Mutating a nanobody against a DUF4440 domain-containing protein

The site on this target, a DUF4440 domain-containing protein from Pseudomonadota, mixed leucine, methionine and phenylalanine side chains with acidic groups and a lysine. A binder had to cover nonpolar surface while leaving the neighboring charges either paired or solvated. All structures and binding effects described here were computed, and none was tested by experiment.

Target sequence: MSDVSFEAVTREIRRRSDNFASFFRAGDAAGLVADYYVDEPQMSAPDMPLLTSRAAITGLFEELMKGFSACDLTQHDVRVSGERAYELGIAIVTPKDASAPKVDCRYVIVWRKAADGWRVELDFFAFGKLI

Starting nanobody: QVQLQESGGGLVQAGGSLRLSCAASEHPGYIFYLGWFRQAPGKEREFVAAISRFGSSTYYADSVKGRFTISRDNAKRTQYLQMSSLKPEDTAVYYCAASRGLLPSDEPEDYAYWGQGTQVTVSS

Folding the sequences together gives this model.
């Protein structure tokens, strides 16, 4: 892949990740999922069965937004291959209760190039620090 | 490893009140919910209440709504169950628990850590 093509993809992915954080702060689970995920996404969350629909993922974010005020994403590495990209990253989840510590998560996600831009088709995250 | 220890159980007359406490040795970031369950002799362990560790959401079994209040103090790593208007059918061993997953649950299998239990006996 050319450096220009790689830079364009990573810029779009960064924008989607920034939008994700903004929707989370706004408490807008439906908007978050519509902007970030493909139509038929998959998510593996800790100690849960695989989620296989936007509706199921929206329900998870709705529940998380009851306890948390922010979820900020930091990209550690992004690799692009054709119409797929994968991202290794860090999510820091900020509790609404100031007496509780922030939650460190690490993730790998697979992006797919759709007609209207890049969206996440597979999201796998775990608790703990990446590095 | 997380260790939970209940206290505050005992004998109380019907209509009375009792406050249970549960101290935790630690609160790892992956523990999202704190809960109470109870088990009467010959019965399955049943859900009583749960509270979000990170927010203000609380959940109660229908049989205890309006009579029991769950609370927590994260700085002390302690959760509480305030029981009021106690009935003989509230007699059970009460267990505190900490969640395995991200969502609130009334299923015992969704809780990873458990105390050893404290007996509550409500006499008429």
């Amino acid at each position: 892949m050319s450096d220009v093509s790689f830079e364009a993809v990573t810029r779009e992915i960064r924008r989607r990740s920034d939008n994700f954080a903004s929707f989370f702060r706004a408490g807008d689970a439906a908007g978050l999922v519509a902007d970030y995920y493909v139509d038929e996404p998959q998510m593996s969350a800790p100690d849960m069965p695989l989620l296989t629909s936007r509706a199921a993922i929206t329900g998870l974010f709705e529940e998380l937004m009851k306890g948390f005020s922010a979820c900020d994403l930091t990209q550690h590495d992004v690799r692009v291959s054709g119409e797929r990209a994968y991202e290794l990253g860090i999510a820091i989840v900020t509790p609404k209760d100031a007496s509780a510590p922030k939650v460190d998560c690490r993730y790998v996600i697979v992006w797919r190039k759709a007609a209207d831009g890049w969206r996440v088709e597979l999201d796998f995250f775990a608790f703990g620090k990446l590095i | 490893q997380v260790q939970l220890q209940e206290s505050g159980g005992g004998l109380v007359q019907a209509g009375g009140s009792l406050r249970l406490s549960c101290a935790a040795s630690e609160h790892p970031g992956y523990i999202f919910y704190l809960g109470w369950f109870r088990q009467a002799p010959g019965k399955e362990r049943e859900f009583v209440a749960a509270i979000s560790r990170f927010g203000s959401s609380t959940y109660y079994a229908d049989s205890v709504k309006g009579r029991f209040t769950i609370s927590r103090d994260n700085a002390k790593r302690t959760q509480y169950l305030q029981m009021s208007s106690l009935k003989p059918e509230d007699t059970a061993v009460y267990y505190c628990a900490a969640s395995r997953g991200l969502l609130p649950s009334d299923e015992p299998e969704d809780y990873a850590y458990w105390g050893q239990g404290t007996q509550v006996t409500v006499s008429s």

Numbering ran sequentially along each chain, without an antibody scheme. Initially, binder Y30, F32, F54, L102 and L103 covered nonpolar surface, while binder Y33 and Y59 hydrogen-bonded to target E63. Each trial was built on and compared with the best design so far, called the baseline.

Trial 1 changed S to Y at position 57, in CDR2, and computed binding went down. The serine had only grazed target K66. The variant could not be placed reliably on the target, so a lack of room for the ring was only a possible explanation.

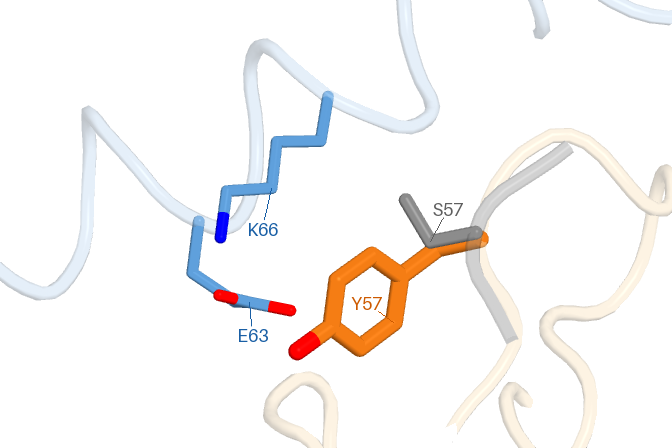
S to Y at binder position 57, overlaid on the baseline pose near target E63 and K66, with the old side chain gray, the new one orange and target residues blue. In every panel, a dashed line is a polar contact in that particular model; only those that persist from model to model count as bonds in the text.

Trial 2 combined R to L at position 100 with L to R at position 103, both in CDR3, and was predicted to be damaging. Binder R100 had rested against target D47, and binder L103 against target M48, L60 and E63. Putting a charge on that partly nonpolar patch may have been costly, but no dependable pose emerged and neither mutation was tested alone.

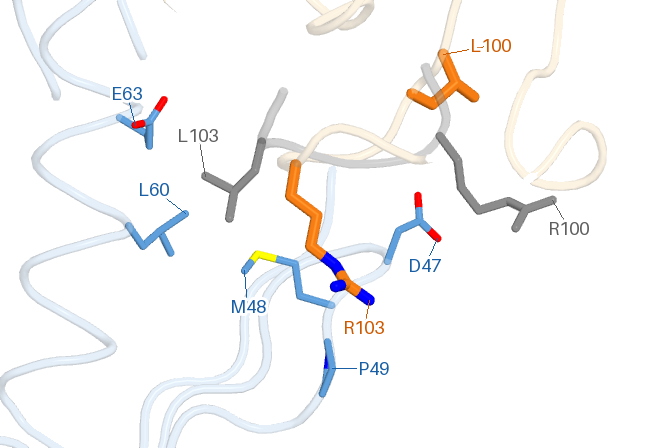
R to L at binder position 100 and L to R at position 103, with target D47, M48, L60 and E63.

Trial 3, G to R at position 101 in CDR3, was predicted to bind far more tightly. Glycine had scarcely reached target D47, whereas arginine hydrogen-bonded to its backbone and lay against both D47 and M48. Neighboring binder R100 also gained a salt bridge to target D47. Securing this acidic loop apparently outweighed three losses: binder F32 left target L64, binder L102 left target M48, and binder F54 lost its backbone hydrogen bond to target D97. The variant became the baseline.

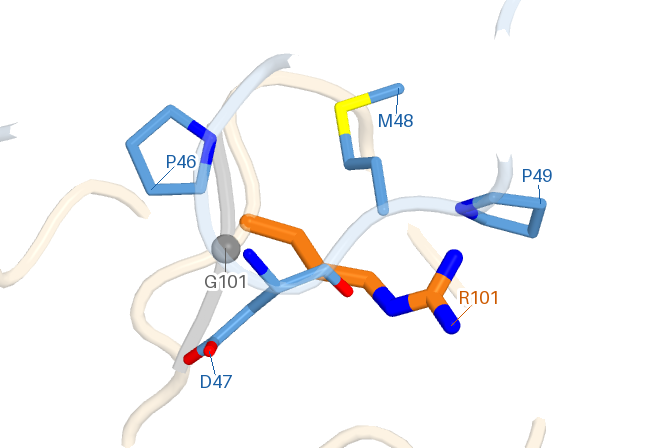
G to R at binder position 101, with target P46, D47, M48 and P49.

In trial 4, S to H at position 57 sent computed binding sharply down. Serine had just brushed target K66, and the histidine variant had no trustworthy pose. Like tyrosine, histidine added a ring where space may have been limited.

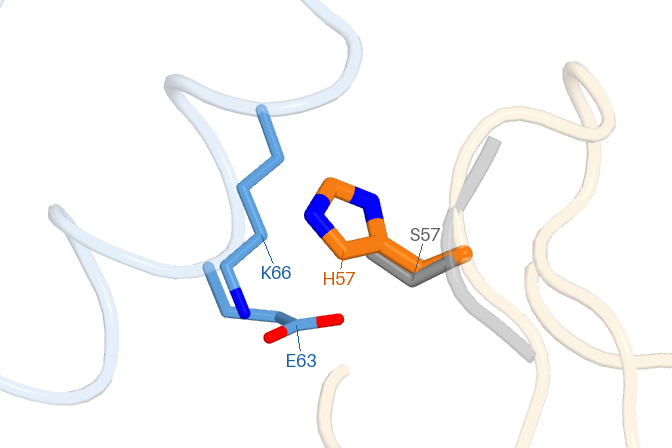
S to H at binder position 57, overlaid on the baseline pose near target E63 and K66.

Trial 5 paired F to W at position 54 in CDR2 with L to T at position 103, and was predicted to bind much more weakly. Binder F54 had nestled among target F68, P95, A100 and V103, while binder L103 covered target M48, L60 and E63. Tryptophan may have been too bulky, or threonine too small and polar, but the pose was uncertain and their effects could not be separated.

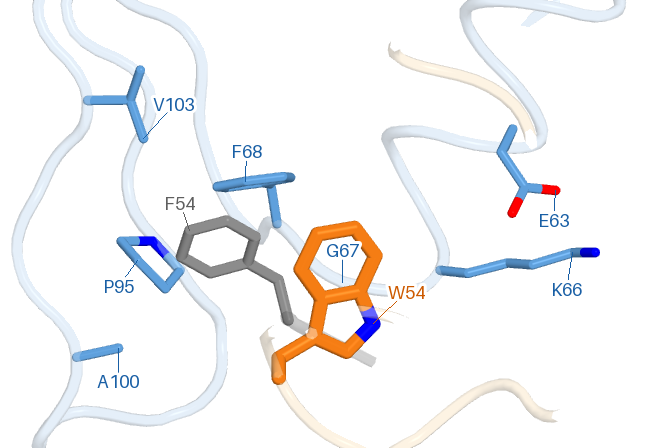
F to W at binder position 54, with target F68, P95, A100 and V103.

Trial 6, G to L at position 29 in CDR1, was predicted to be severely damaging. Glycine had made only glancing contact with target V103. Leucine may have crowded the loop or prevented a backbone conformation available to glycine, though no reliable complex showed this.

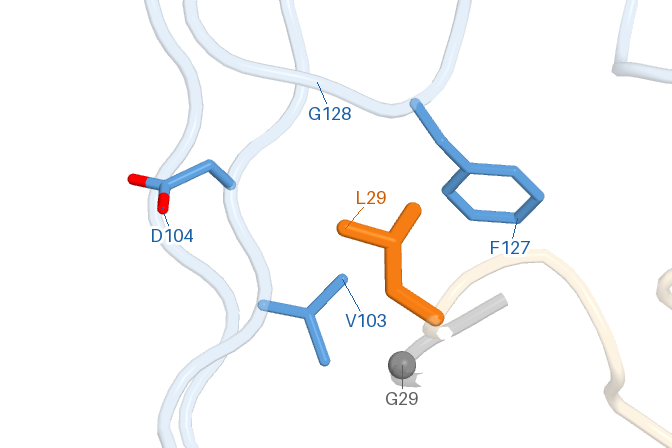
G to L at binder position 29, with target V103, D104, F127 and G128.

Trial 7 changed Y to W at position 30 in CDR1 and was predicted to be tolerated, with binding essentially unchanged. Both rings leaned on target F127, and the larger one found no additional partner, suggesting that either aromatic face sufficed. The baseline kept tyrosine.

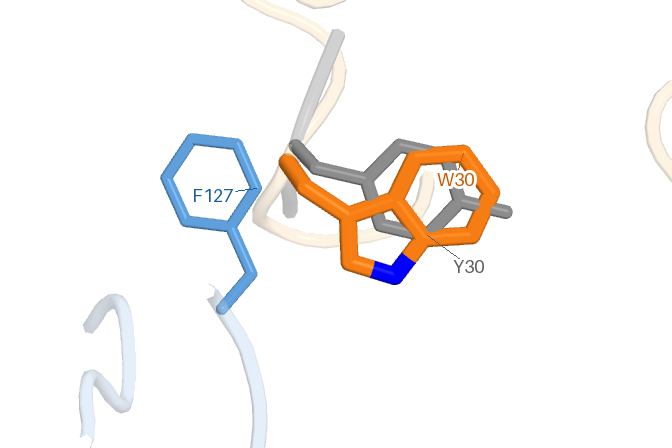
Y to W at binder position 30, with target F127.

Trial 8 changed L to E at position 102 in CDR3, and computed binding fell steeply. Leucine had sat among target L60, L64, F125 and F127. The variant's placement was unresolved, but a carboxylate in that hydrophobic cluster would probably have shed water without finding a polar partner.

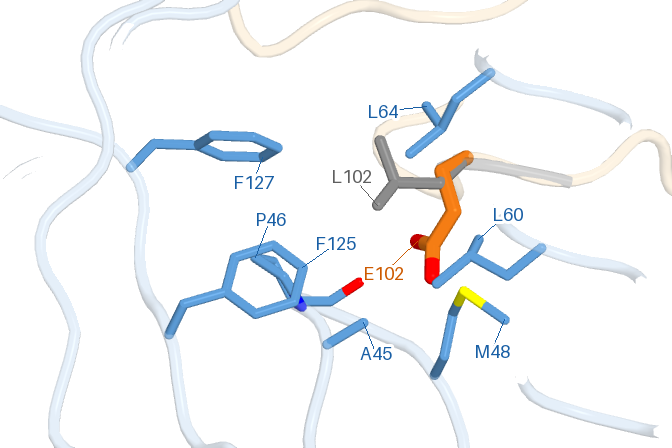
L to E at binder position 102, overlaid on the baseline pose with target M48, L60, L64, F125 and F127.

With S to E at position 57, trial 9 was predicted to bind far more weakly. Serine's marginal neighbor, target K66, could in principle have paired with glutamate, but no credible pose supported that. Three chemically different replacements, all larger than serine, had now lowered predicted binding, pointing to size or local loop geometry more than charge.

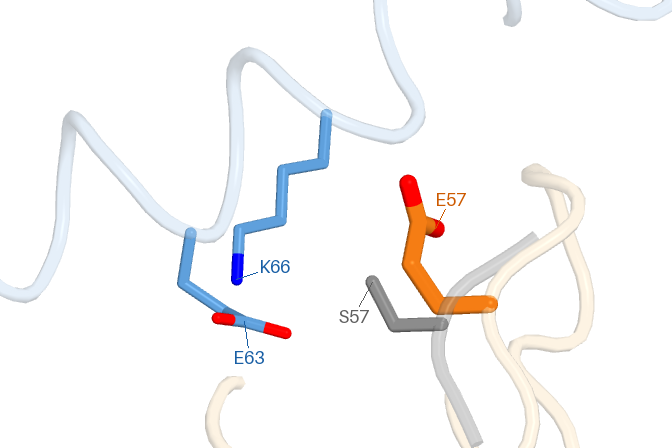
S to E at binder position 57, with target E63 and K66.

Trial 10, F to Y at position 54, was predicted to be advantageous. The ring kept target F68, P95 and A100 and exchanged contact with V103 for G67, while binder L103 lost its contact with target L60. Tyrosine may have seated the ring more favorably, but its hydroxyl made no identified hydrogen bond, and the contacts did not fully explain the gain. The mutation joined R101 in the baseline.

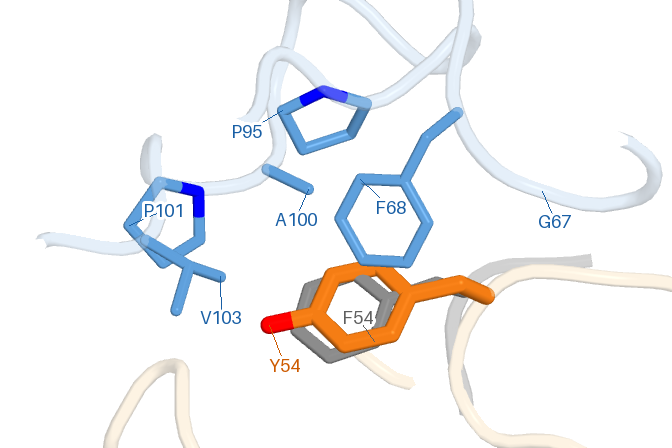
F to Y at binder position 54, with target G67, F68, P95, A100 and V103.

In trial 11, F to H at position 32 in CDR1 brought computed binding down a long way. Phenylalanine had spanned target F68, V103 and F127. The smaller, more polar histidine was presumably a poor match for these nonpolar partners, although its own contacts could not be established.

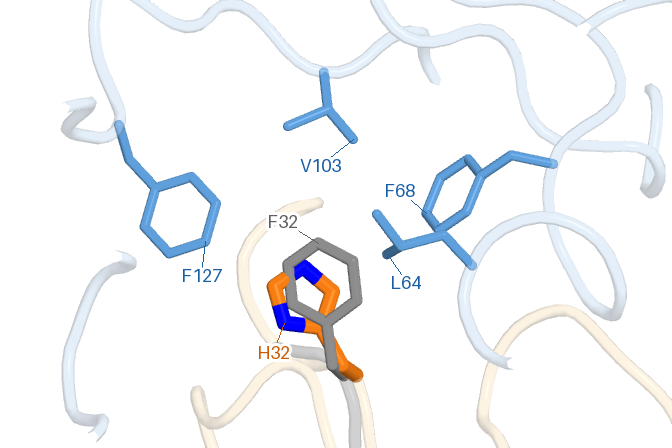
F to H at binder position 32, with target L64, F68, V103 and F127.

Trial 12 combined I to V at position 31 in CDR1 with R to V at position 53 in CDR2, and computed binding went up. Binder I31 had no persistent target contact, binder R53 had only skimmed target P101, and neither valine engaged the target steadily. Elsewhere, binder Y30 gained contact with target V103 and binder L103 regained target L60. The benefit therefore seemed indirect, perhaps from a resettling of the loops, and could not be assigned to either mutation. Both were carried forward.

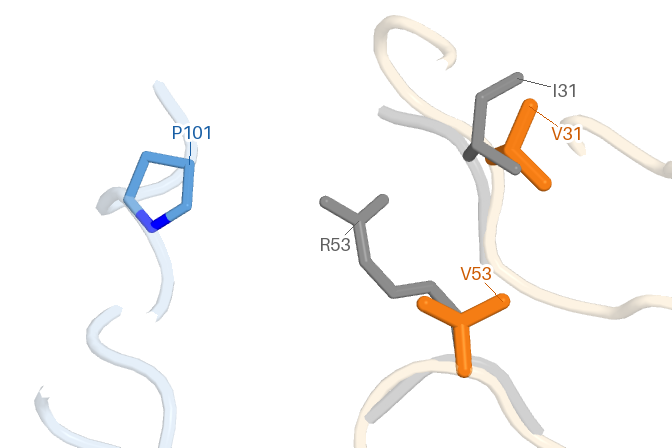
I to V at binder position 31 and R to V at position 53, with target P101.

Trial 13, G to R at position 55 in CDR2, was predicted to bind more weakly. Glycine had lightly touched target K66 and G67. Arginine formed a salt bridge with target E63 but also pressed against the like-charged K66. Meanwhile, binder Y59 lost its hydrogen bond to target E63, and binder Y33 and P104 lost their packing against it. The new ion pair apparently did not repay the repulsion and the disturbed contacts.

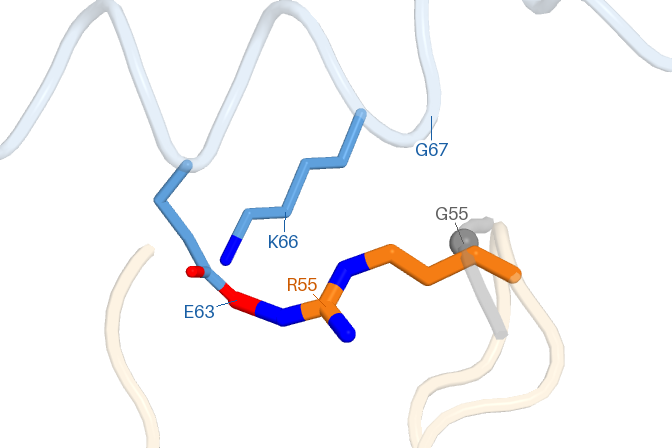
G to R at binder position 55, with target E63, K66 and G67.

Trial 14 made two CDR3 mutations, R to S at position 101 and E to L at position 107, which together were predicted to be damaging. Serine lost arginine's hydrogen bond and packing, retaining only faint contact with target P46, D47 and M48. Binder position 107 had no lasting target contact with either side chain. Loss of the arginine was the likelier cause, in keeping with trial 3, but the pair did not isolate it.

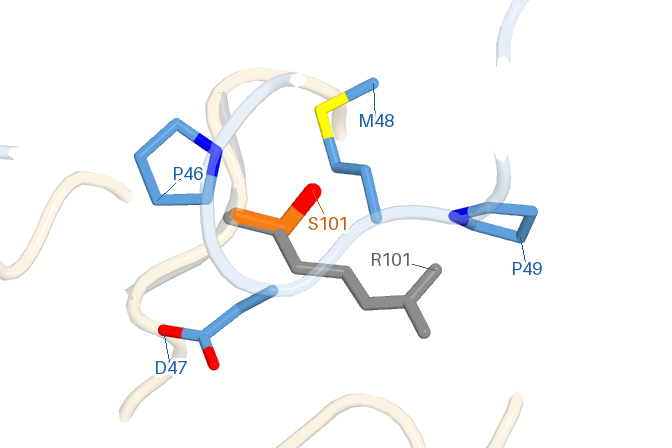
R to S at binder position 101, with target P46, D47, M48 and P49.

Trial 15 changed G to L at position 55, and computed binding dropped greatly. Leucine made fuller contact with target K66 and G67 than glycine had, yet binder Y33 and P104 again lost their packing against target E63. A charged and a nonpolar side chain had caused the same loss, suggesting that added bulk here disturbed the arrangement around that glutamate.

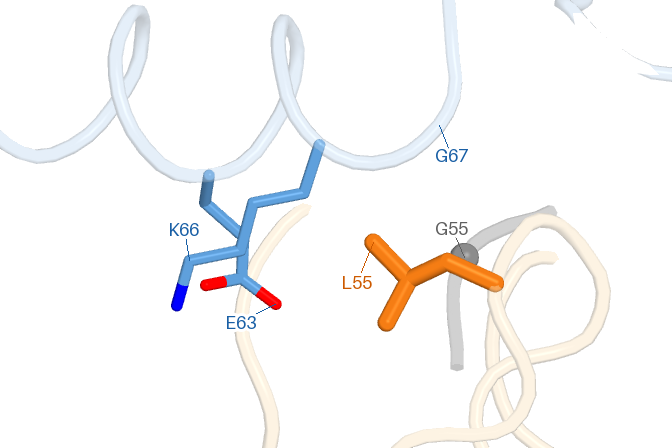
G to L at binder position 55, with target E63, K66 and G67.

The best design was the baseline from trial 12, carrying I to V at position 31, R to V at position 53, F to Y at position 54 and G to R at position 101. Its interface was modeled with confidence, and it was predicted to bind far more tightly than the starting nanobody.

Final nanobody: QVQLQESGGGLVQAGGSLRLSCAASEHPGYVFYLGWFRQAPGKEREFVAAISVYGSSTYYADSVKGRFTISRDNAKRTQYLQMSSLKPEDTAVYYCAASRRLLPSDEPEDYAYWGQGTQVTVSS

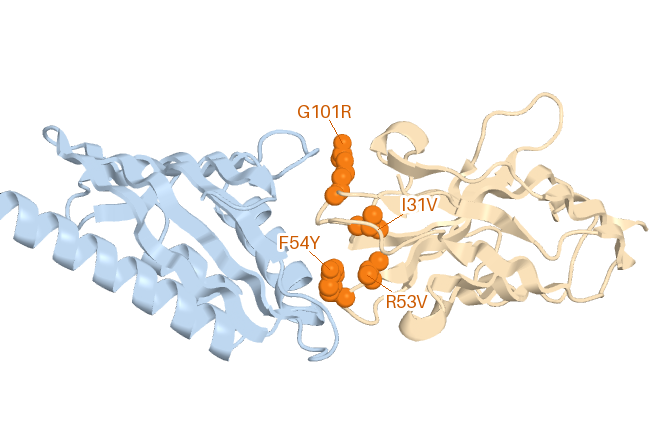
The whole final complex, with the target pale blue, the binder pale orange and the side chains that differ from the start as orange spheres.

Overall, the predictions favored a hydrophobic center with polar anchors. Binder F32 and L102 covered the nonpolar surface around target F127, and binder L103 extended that cover to target M48 and L60. Tyrosine or tryptophan served at binder position 30, and tyrosine was preferred to phenylalanine at 54. Binder R100 and R101 held target D47, with the arginine at 101 giving the largest predicted gain, while binder Y33, Y59 and P104 surrounded target E63. Valines at binder positions 31 and 53 were favored as a pair. The predictions argued against polar replacements at binder positions 32 and 102, and less certainly 103, and against enlarging binder G29, G55 or S57, even where a larger side chain added contacts of its own.